The target is a PIN domain-containing protein from a Verrucomicrobiales bacterium.

Target sequence: MKTAIDSSVLWCLIKRQPGFESWQQVLWRAGQDGELVVCPIVFAEISPAFTSANHTLQNLLKIGVRYEQLEPTSAYLAGEIHTAYRQAGGPRTNILPDFLIAAHARRQADRLAAVDRGYLRHFFPDLPVLAP

Starting minibinder sequence: VRSEEERRKMRKIFEEILEEAGGNIEYALFLLDVLMAFEDEILEDEDYEEIKRELEELKREEERR

In silico complex, binder last:
Amino acid sequence: MKTAIDSSVLWCLIKRQPGFESWQQVLWRAGQDGELVVCPIVFAEISPAFTSANHTLQNLLKIGVRYEQLEPTSAYLAGEIHTAYRQAGGPRTNILPDFLIAAHARRQADRLAAVDRGYLRHFFPDLPVLAP
Amino acid sequence: VRSEEERRKMRKIFEEILEEAGGNIEYALFLLDVLMAFEDEILEDEDYEEIKRELEELKREEERR
């Protein structure tokens, strides 16, 4: 089992937001079931918590989380969904990072661990979402 | 050089981790790693290694039963 981790989950742990204890348990169990990964977009989004690329990478490795490159097919899927979103009248907001994260999980992992699931149900209905 | 305050802080952290894990030693080890990954200045490396050794010893004692 391969679990991609959204930035929302990592920020919940980093900031000790309400419910972080449950997410600790979820990630522990997911790591027992298989691999834990982050895509480049998630890695970039959590960078404010760390001092360098190596510092970020080494701290993620402490909890068994690997960095995984984004494949062209995943990036293309995100672009397709973004195009459909825009054609359906979606505002020109900064939502493409969310689509890249979900598309990586859809193509390169088995599920996505994420706090906010609303856009996933609408745009990625076939992507399993892991939550407490 | 470790002060009495630092030793007390280390023991408190150890007890909190073990309590949060509900006595599950493998989960306690994971929680220690989460703490070190995201609160990097909370423990010195020497204190981390000491807590880790204590947890690993507890795990070995559990496995012998």

All structures and binding outcomes described here were computed by structure prediction, and none was measured.

The first variant, Glu26Asn with Glu39Asn, was predicted to improve binding. In the binder loop after helix 2, Glu39 had formed a salt bridge with target Arg16. Asn39 still hydrogen-bonded to that arginine and also bonded to the target backbone at Leu13 and Ile14, probably because a short amide can both donate and accept. Binder position 26 only grazed target Trp28 before and after, so the loop seemed the likelier source of the gain. Both changes were carried forward as the parent, the best design so far.

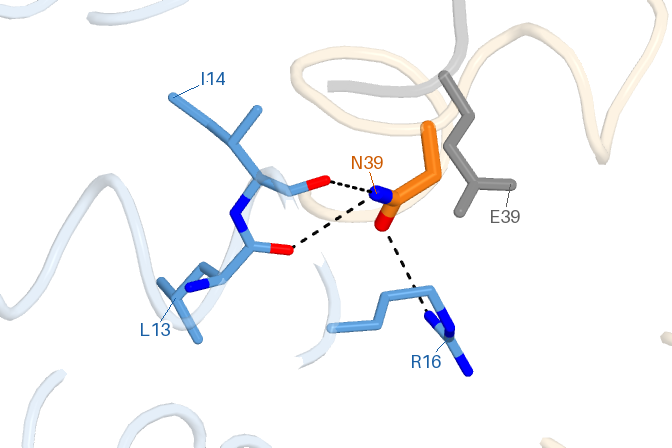
Glu39Asn beside target Leu13, Ile14 and Arg16, with the old side chain gray, the new one orange and target residues blue. Each close-up shows one of several predicted models, with close polar atoms joined by dashes; the discussion ignores those that don't recur across predictions.

Glu20Gln, Tyr27Lys and Leu58Met together left predicted binding about the same. On binder helix 1, Gln20 gave up the glutamate's hydrogen bond to target Gln24. On helix 2, Lys27 preserved the tyrosine's contact with target Trp28 and bonded to target Gln25, suggesting that a ring was not essential. Binder position 58 stayed clear of the target, and the parent was retained.

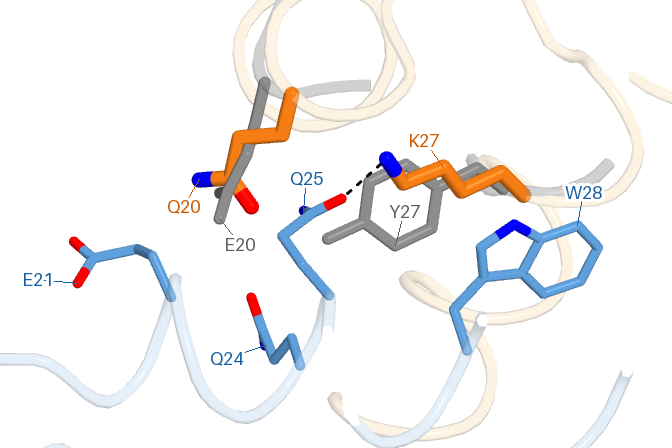
Tyr27Lys and Glu20Gln with target Glu21, Gln24, Gln25 and Trp28.

Asn26Ala with Ala37Leu was predicted to impair binding severely. Ala37, on binder helix 2, had rested against target Asn59 and Lys62, whereas leucine reached Ile14, Asn59 and Ile63. Its binder neighbors lost ground: Phe38 left target Leu60 and Ile63, and Asn39 lost its bond to the Ile14 backbone. The extra bulk may have displaced them, although binder Ala26, now against target Trp28, could also have contributed.

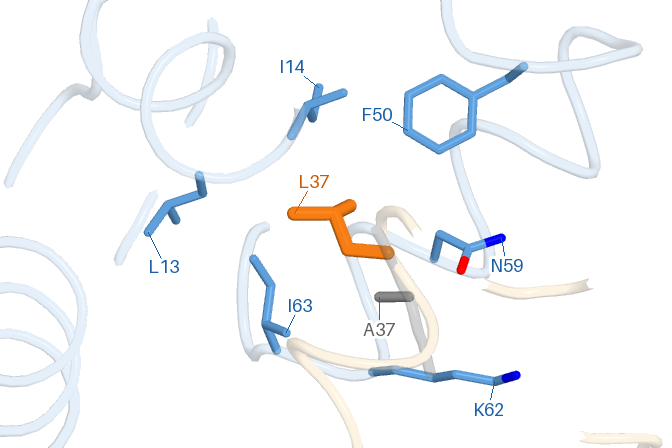
Ala37Leu among target Ile14, Asn59, Lys62 and Ile63.

Asp33Pro with Ile42Leu also greatly impaired predicted binding, and no reliable complex emerged. Binder Asp33 had brushed target Lys62 and Ile63, and loop residue Ile42 had leaned on target Arg16. Proline lacks the backbone NH that a helix needs, so a distorted helix 2 was one plausible cause.

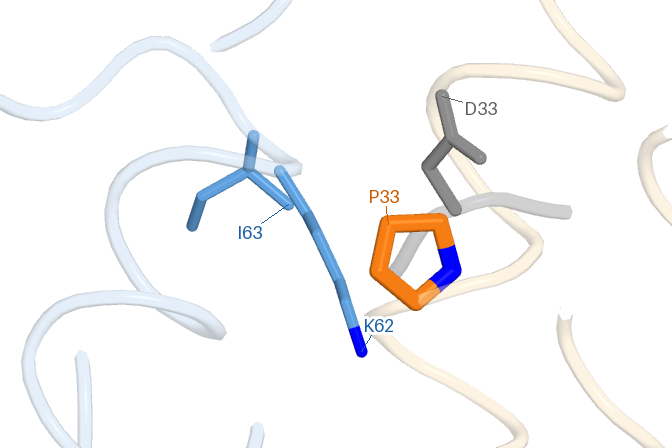
Asp33Pro near target Lys62 and Ile63.

Pairing Tyr27Ile with Ala37Leu was predicted to impair binding sharply, leaving the binder's placement uncertain. Isoleucine could not supply the tyrosine's hydrogen bond to the target Gln25 backbone, and leucine again added bulk facing target Asn59 and Lys62. Either could have been responsible.

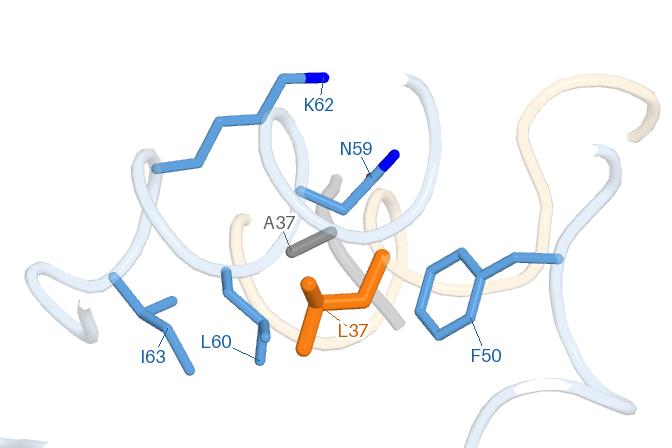
Ala37Leu near target Asn59, Lys62 and Ile63.

Tyr27Lys, Phe30Trp and Phe38Leu, all on binder helix 2, improved predicted binding. Trp30 kept the phenylalanine's contacts with target Gln24, Leu27, Trp28 and Ile63 and added a hydrogen bond to the Ile63 backbone, something an indole NH can do and a phenyl ring cannot. Leu38 held target Leu13, Ile14, Phe50 and Ile63 but no longer reached Leu10 or Leu60. Lys27 lay against target Trp28 and bonded to Gln25, as it had in the earlier neutral variant. Tryptophan was an attractive explanation, though it was not isolated, and all three changes entered the parent.

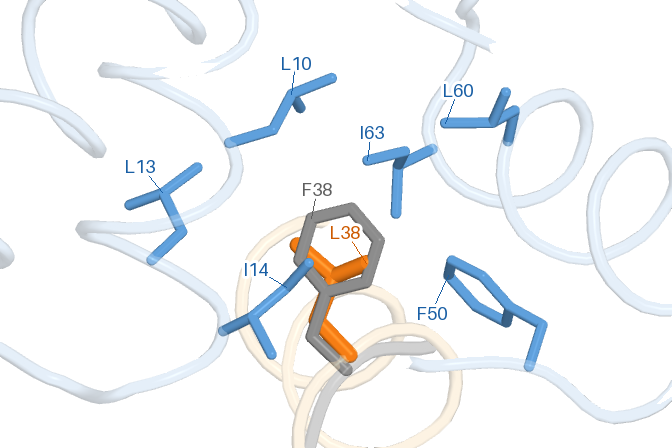
Phe38Leu with target Leu10, Leu13, Ile14, Phe50, Leu60 and Ile63.

The combination of Lys27Ile, Asp33Phe and Leu38Phe was predicted to impair binding greatly, and gave no trustworthy structure. Isoleucine removed the group that had bonded to target Gln25, and Phe33 introduced a large ring where aspartate had met target Lys62. Phe38 had served in earlier parents, making it the least likely cause.

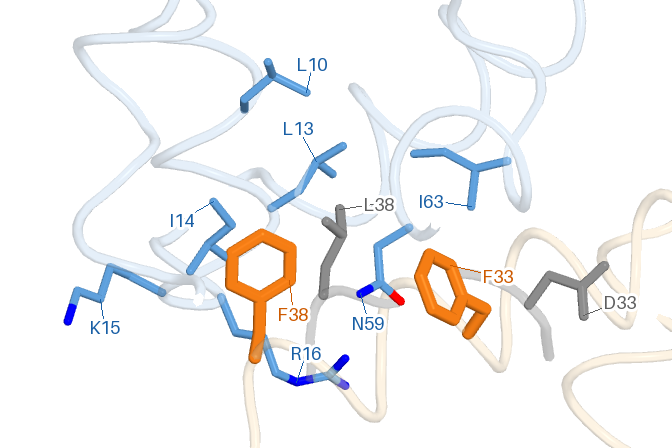
Leu38Phe and Asp33Phe, laid onto the earlier design's pose, near target Leu13, Ile14, Asn59 and Ile63.

With Val34His, Met36Lys and Ala37Lys, predicted binding was heavily impaired and the complex could not be modelled with confidence. Binder Val34 had made a nonpolar contact with target Ile63, while Ala37 touched Asn59 and Met36 skimmed Asn59 and Lys62. A polar ring may have suited Ile63 poorly, and the new lysines may have been repelled by Lys62.

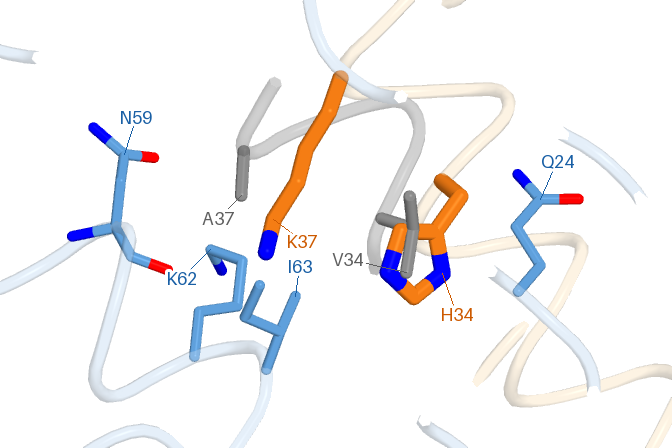
Val34His and Ala37Lys, laid onto the earlier design's pose, with target Gln24, Asn59, Lys62 and Ile63.

Leu31Phe, Ala37Leu and Asn39Pro were predicted to impair binding by a wide margin. On binder helix 2, Phe31 extended the leucine's contact with target Gln24 to Gln25. Leu37 again reached target Ile14 and Ile63, while binder Leu38 lost Leu13 and Ile63. Pro39, without a polar side chain, forfeited the bonds to target Leu13, Ile14 and Arg16 and merely brushed His55. The new contacts apparently could not repay these losses.

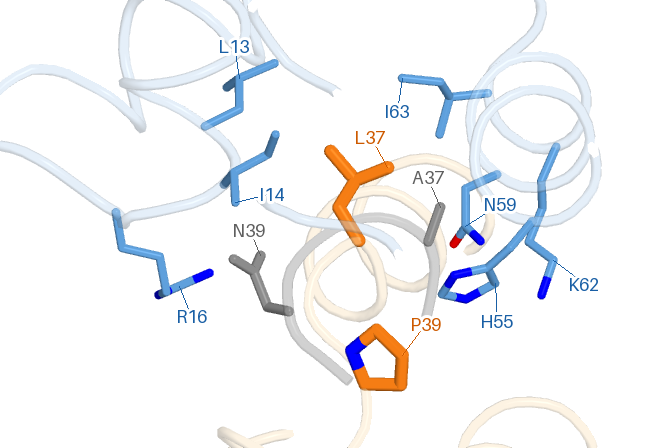
Ala37Leu and Asn39Pro with target Leu13, Ile14, Arg16, His55, Asn59 and Ile63.

A large impairment was predicted for Glu20Lys with Leu38Ala. Binder Lys20 exchanged hydrogen bonds to target Gln25 for a salt bridge with Glu21. Ala38 touched only target Arg16, abandoning the hydrophobic patch of Leu13, Ile14, Phe50 and Ile63, and binder Asn39 lost its side-chain hydrogen bonds. A methyl group was probably too small to seat this end of the helix.

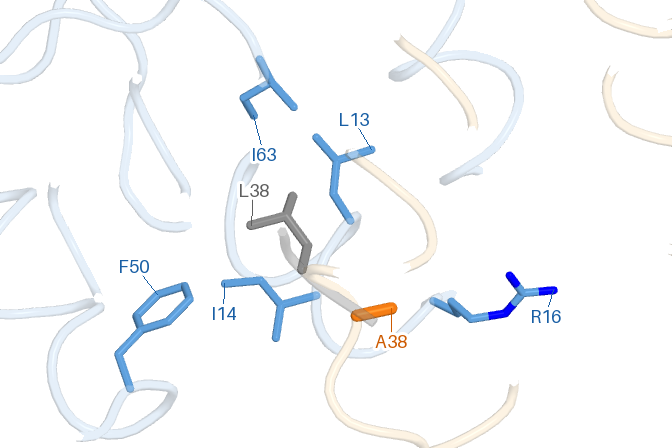
Leu38Ala with target Leu13, Ile14, Arg16, Phe50 and Ile63.

Asp33Ala, Met36Asn and Ile51Leu were predicted to improve binding. Binder Asn36 hydrogen-bonded to target Lys62, which methionine had scarcely reached; an amide oxygen is a good acceptor for lysine. Ala33, a residue that favors helices, kept the aspartate's contact with Lys62, and binder Ala37 regained its own. Position 51, on binder helix 3, had no lasting target contact. The gain may have come from a better fit around Lys62, and this variant became the parent.

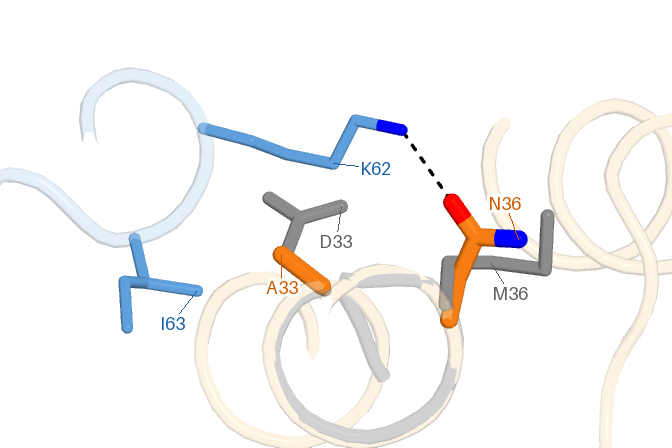
Asp33Ala and Met36Asn beside target Lys62 and Ile63.

Leu38Phe, Asn39Arg and Tyr48Leu strongly impaired predicted binding. Binder Phe38 covered the hydrophobic patch, including target Phe50. Arg39, however, made none of the asparagine's bonds, perhaps being too long and repelled by target Arg16. On binder helix 3, Leu48 lost the tyrosine's contact with target Lys62. These losses were more plausible causes than the phenylalanine.

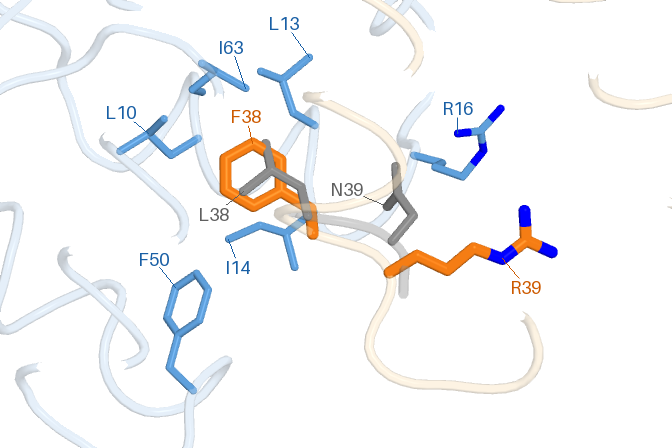
Leu38Phe and Asn39Arg with target Leu13, Ile14, Arg16, Phe50 and Ile63.

For Asn26Glu, Leu38Gln and Asn39His, the prediction was again a severe impairment. Binder Glu26 remained marginal beside target Trp28. Gln38 bonded to target Arg16 and the Leu13 backbone but left Ile63. His39 touched target Ile14 and bonded to it backbone to backbone, losing the links to Leu13 and Arg16. Polar contacts from binder position 38 seemed a poor substitute for nonpolar burial and the asparagine's network.

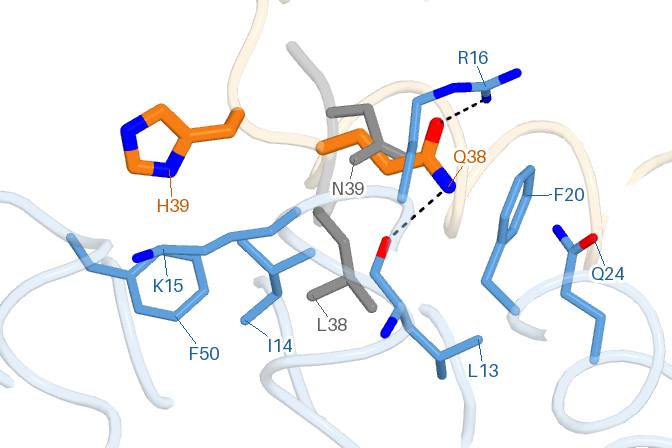
Leu38Gln and Asn39His near target Leu13, Ile14, Arg16 and Phe50.

Glu20Tyr, Trp30Asn and Leu38Val were predicted to impair binding drastically, with no dependable binding arrangement. The variant replaced the glutamate bonded to target Gln25 and shrank the binder residues covering target Leu27, Trp28 and Ile63 at one site and Leu13 and Ile14 at the other. Too little hydrophobic surface may have remained.

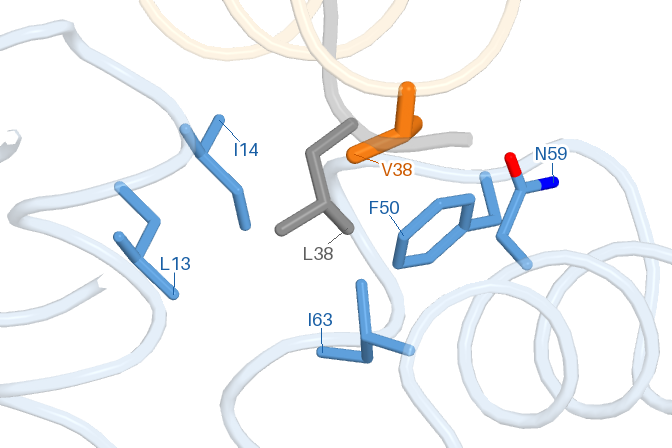
Leu38Val with target Leu13, Ile14, Phe50 and Ile63.

Predicted binding was also far weaker with Lys27Ala, Leu38Ile and Ile42Leu. Binder Ile38 and Leu42 reached the same target residues as their predecessors, and Ala27 still touched target Trp28. However, binder positions 20 and 27 both lost their hydrogen bonds to target Gln25, and binder Tyr48 left Lys62. Those losses, or isoleucine's branching close to the backbone, may have mattered, but the contacts did not fully explain so large a drop.

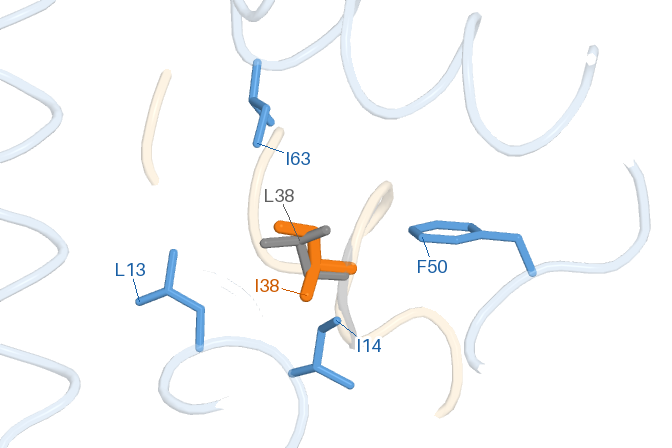
Leu38Ile with target Leu13, Ile14, Phe50 and Ile63.

Glu20Gln with Ala37Glu was predicted to impair binding substantially. Binder Gln20 lost the bond to target Gln25. Glu37 contacted target Asn59, Lys62 and Ile63 without forming a salt bridge, while binder Ala33, Asn36 and Tyr48 all lost Lys62. Since Gln20 had appeared in a neutral variant, crowding at position 37 was the likelier cause.

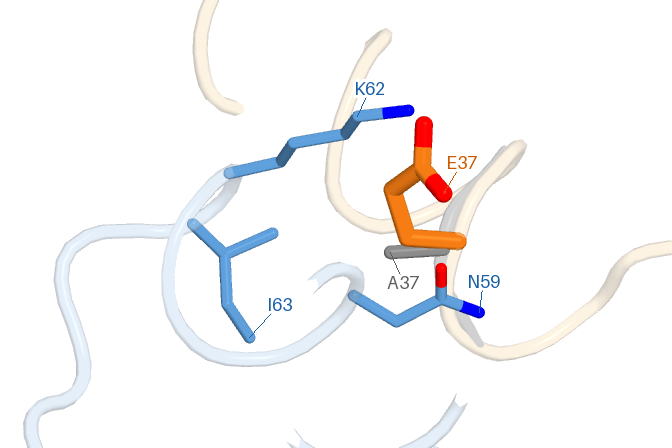
Ala37Glu with target Asn59, Lys62 and Ile63.

Lys27Gly with Asn39Asp greatly impaired predicted binding and produced no credible complex. Glycine removed the side chain that had met target Gln25 and Trp28, and may have loosened binder helix 2. Aspartate could in principle pair with target Arg16, but cannot donate hydrogen bonds to backbone carbonyls as asparagine can.

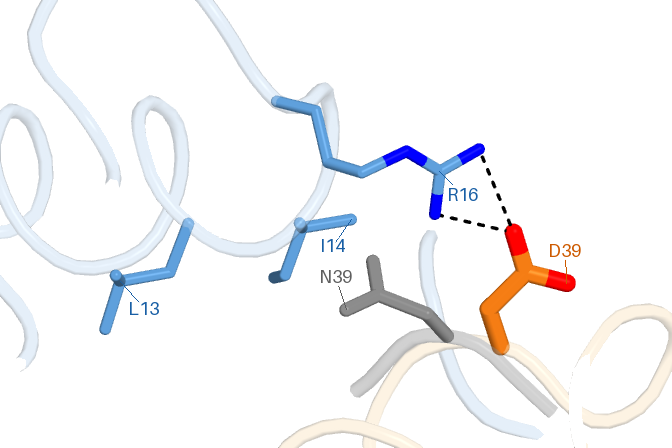
Asn39Asp beside target Leu13, Ile14 and Arg16.

Asn24Asp with Tyr48Arg was predicted to impair binding, though less drastically. Binder loop position 24 only skirted target Trp28 in either form. Arg48 lost the tyrosine's contact with target Lys62, as did binder Ala33 and Asn36, possibly because the new positive charge disturbed the lysine.

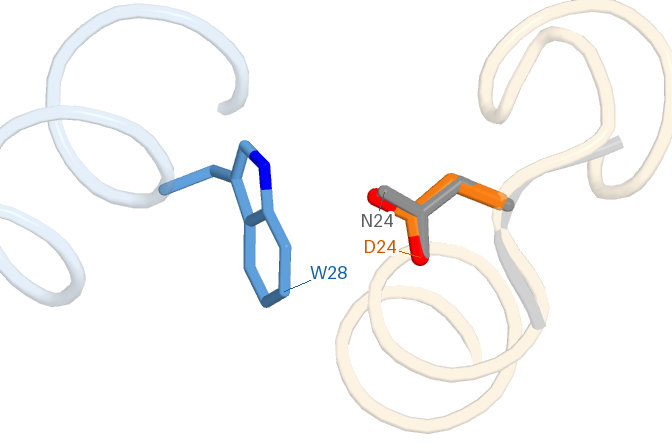
Asn24Asp near target Trp28.

Asn26Ser with Leu38Phe made no appreciable difference to predicted binding. Binder Ser26 stayed peripheral to target Trp28. Phe38 added target Leu10 and Phe50 to the leucine's contacts, while binder Ala37 lost Lys62 and Asn39 lost its bond to the Leu13 backbone. Gains and losses may have cancelled, and the parent was kept.

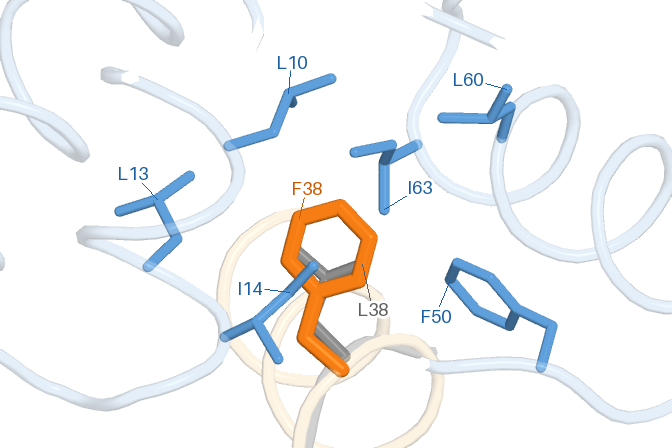
Leu38Phe among target Leu10, Leu13, Ile14, Phe50 and Ile63.

The best design overall carried Glu26Asn, Tyr27Lys, Phe30Trp, Asp33Ala, Met36Asn, Phe38Leu, Glu39Asn and Ile51Leu. It was predicted to bind far better than the starting design, with a confidently modelled interface.

Final sequence: VRSEEERRKMRKIFEEILEEAGGNINKALWLLAVLNALNDEILEDEDYEELKRELEELKREEERR

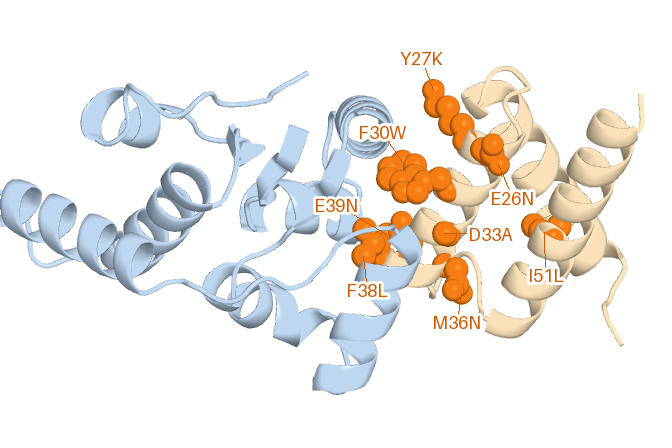
The final complex, with the target pale blue, the binder pale orange and side chains that differ from the start as orange spheres.

The predictions favored a binder helix with two substantial hydrophobic anchors: tryptophan at 30, against target Gln24, Leu27, Trp28 and Ile63, and leucine or phenylalanine at 38, against Leu13, Ile14 and Ile63. Binder Leu31 and Val34 filled in between. Polar groups secured the edges, with binder Glu20 and Lys27 bonding to target Gln25, and Asn39 to Arg16 and the neighboring backbone. Target Lys62 was best served by binder Asn36 and Tyr48, with small alanines at 33 and 37.

Because changes always came in groups, the cautions are inferences. The predictions disfavored anything larger than alanine at binder position 37, small, polar or beta-branched residues at 38, replacement of Asn39, loss of hydrogen bonding at 27, proline or glycine within helix 2, and positive charge near target Lys62 or Arg16.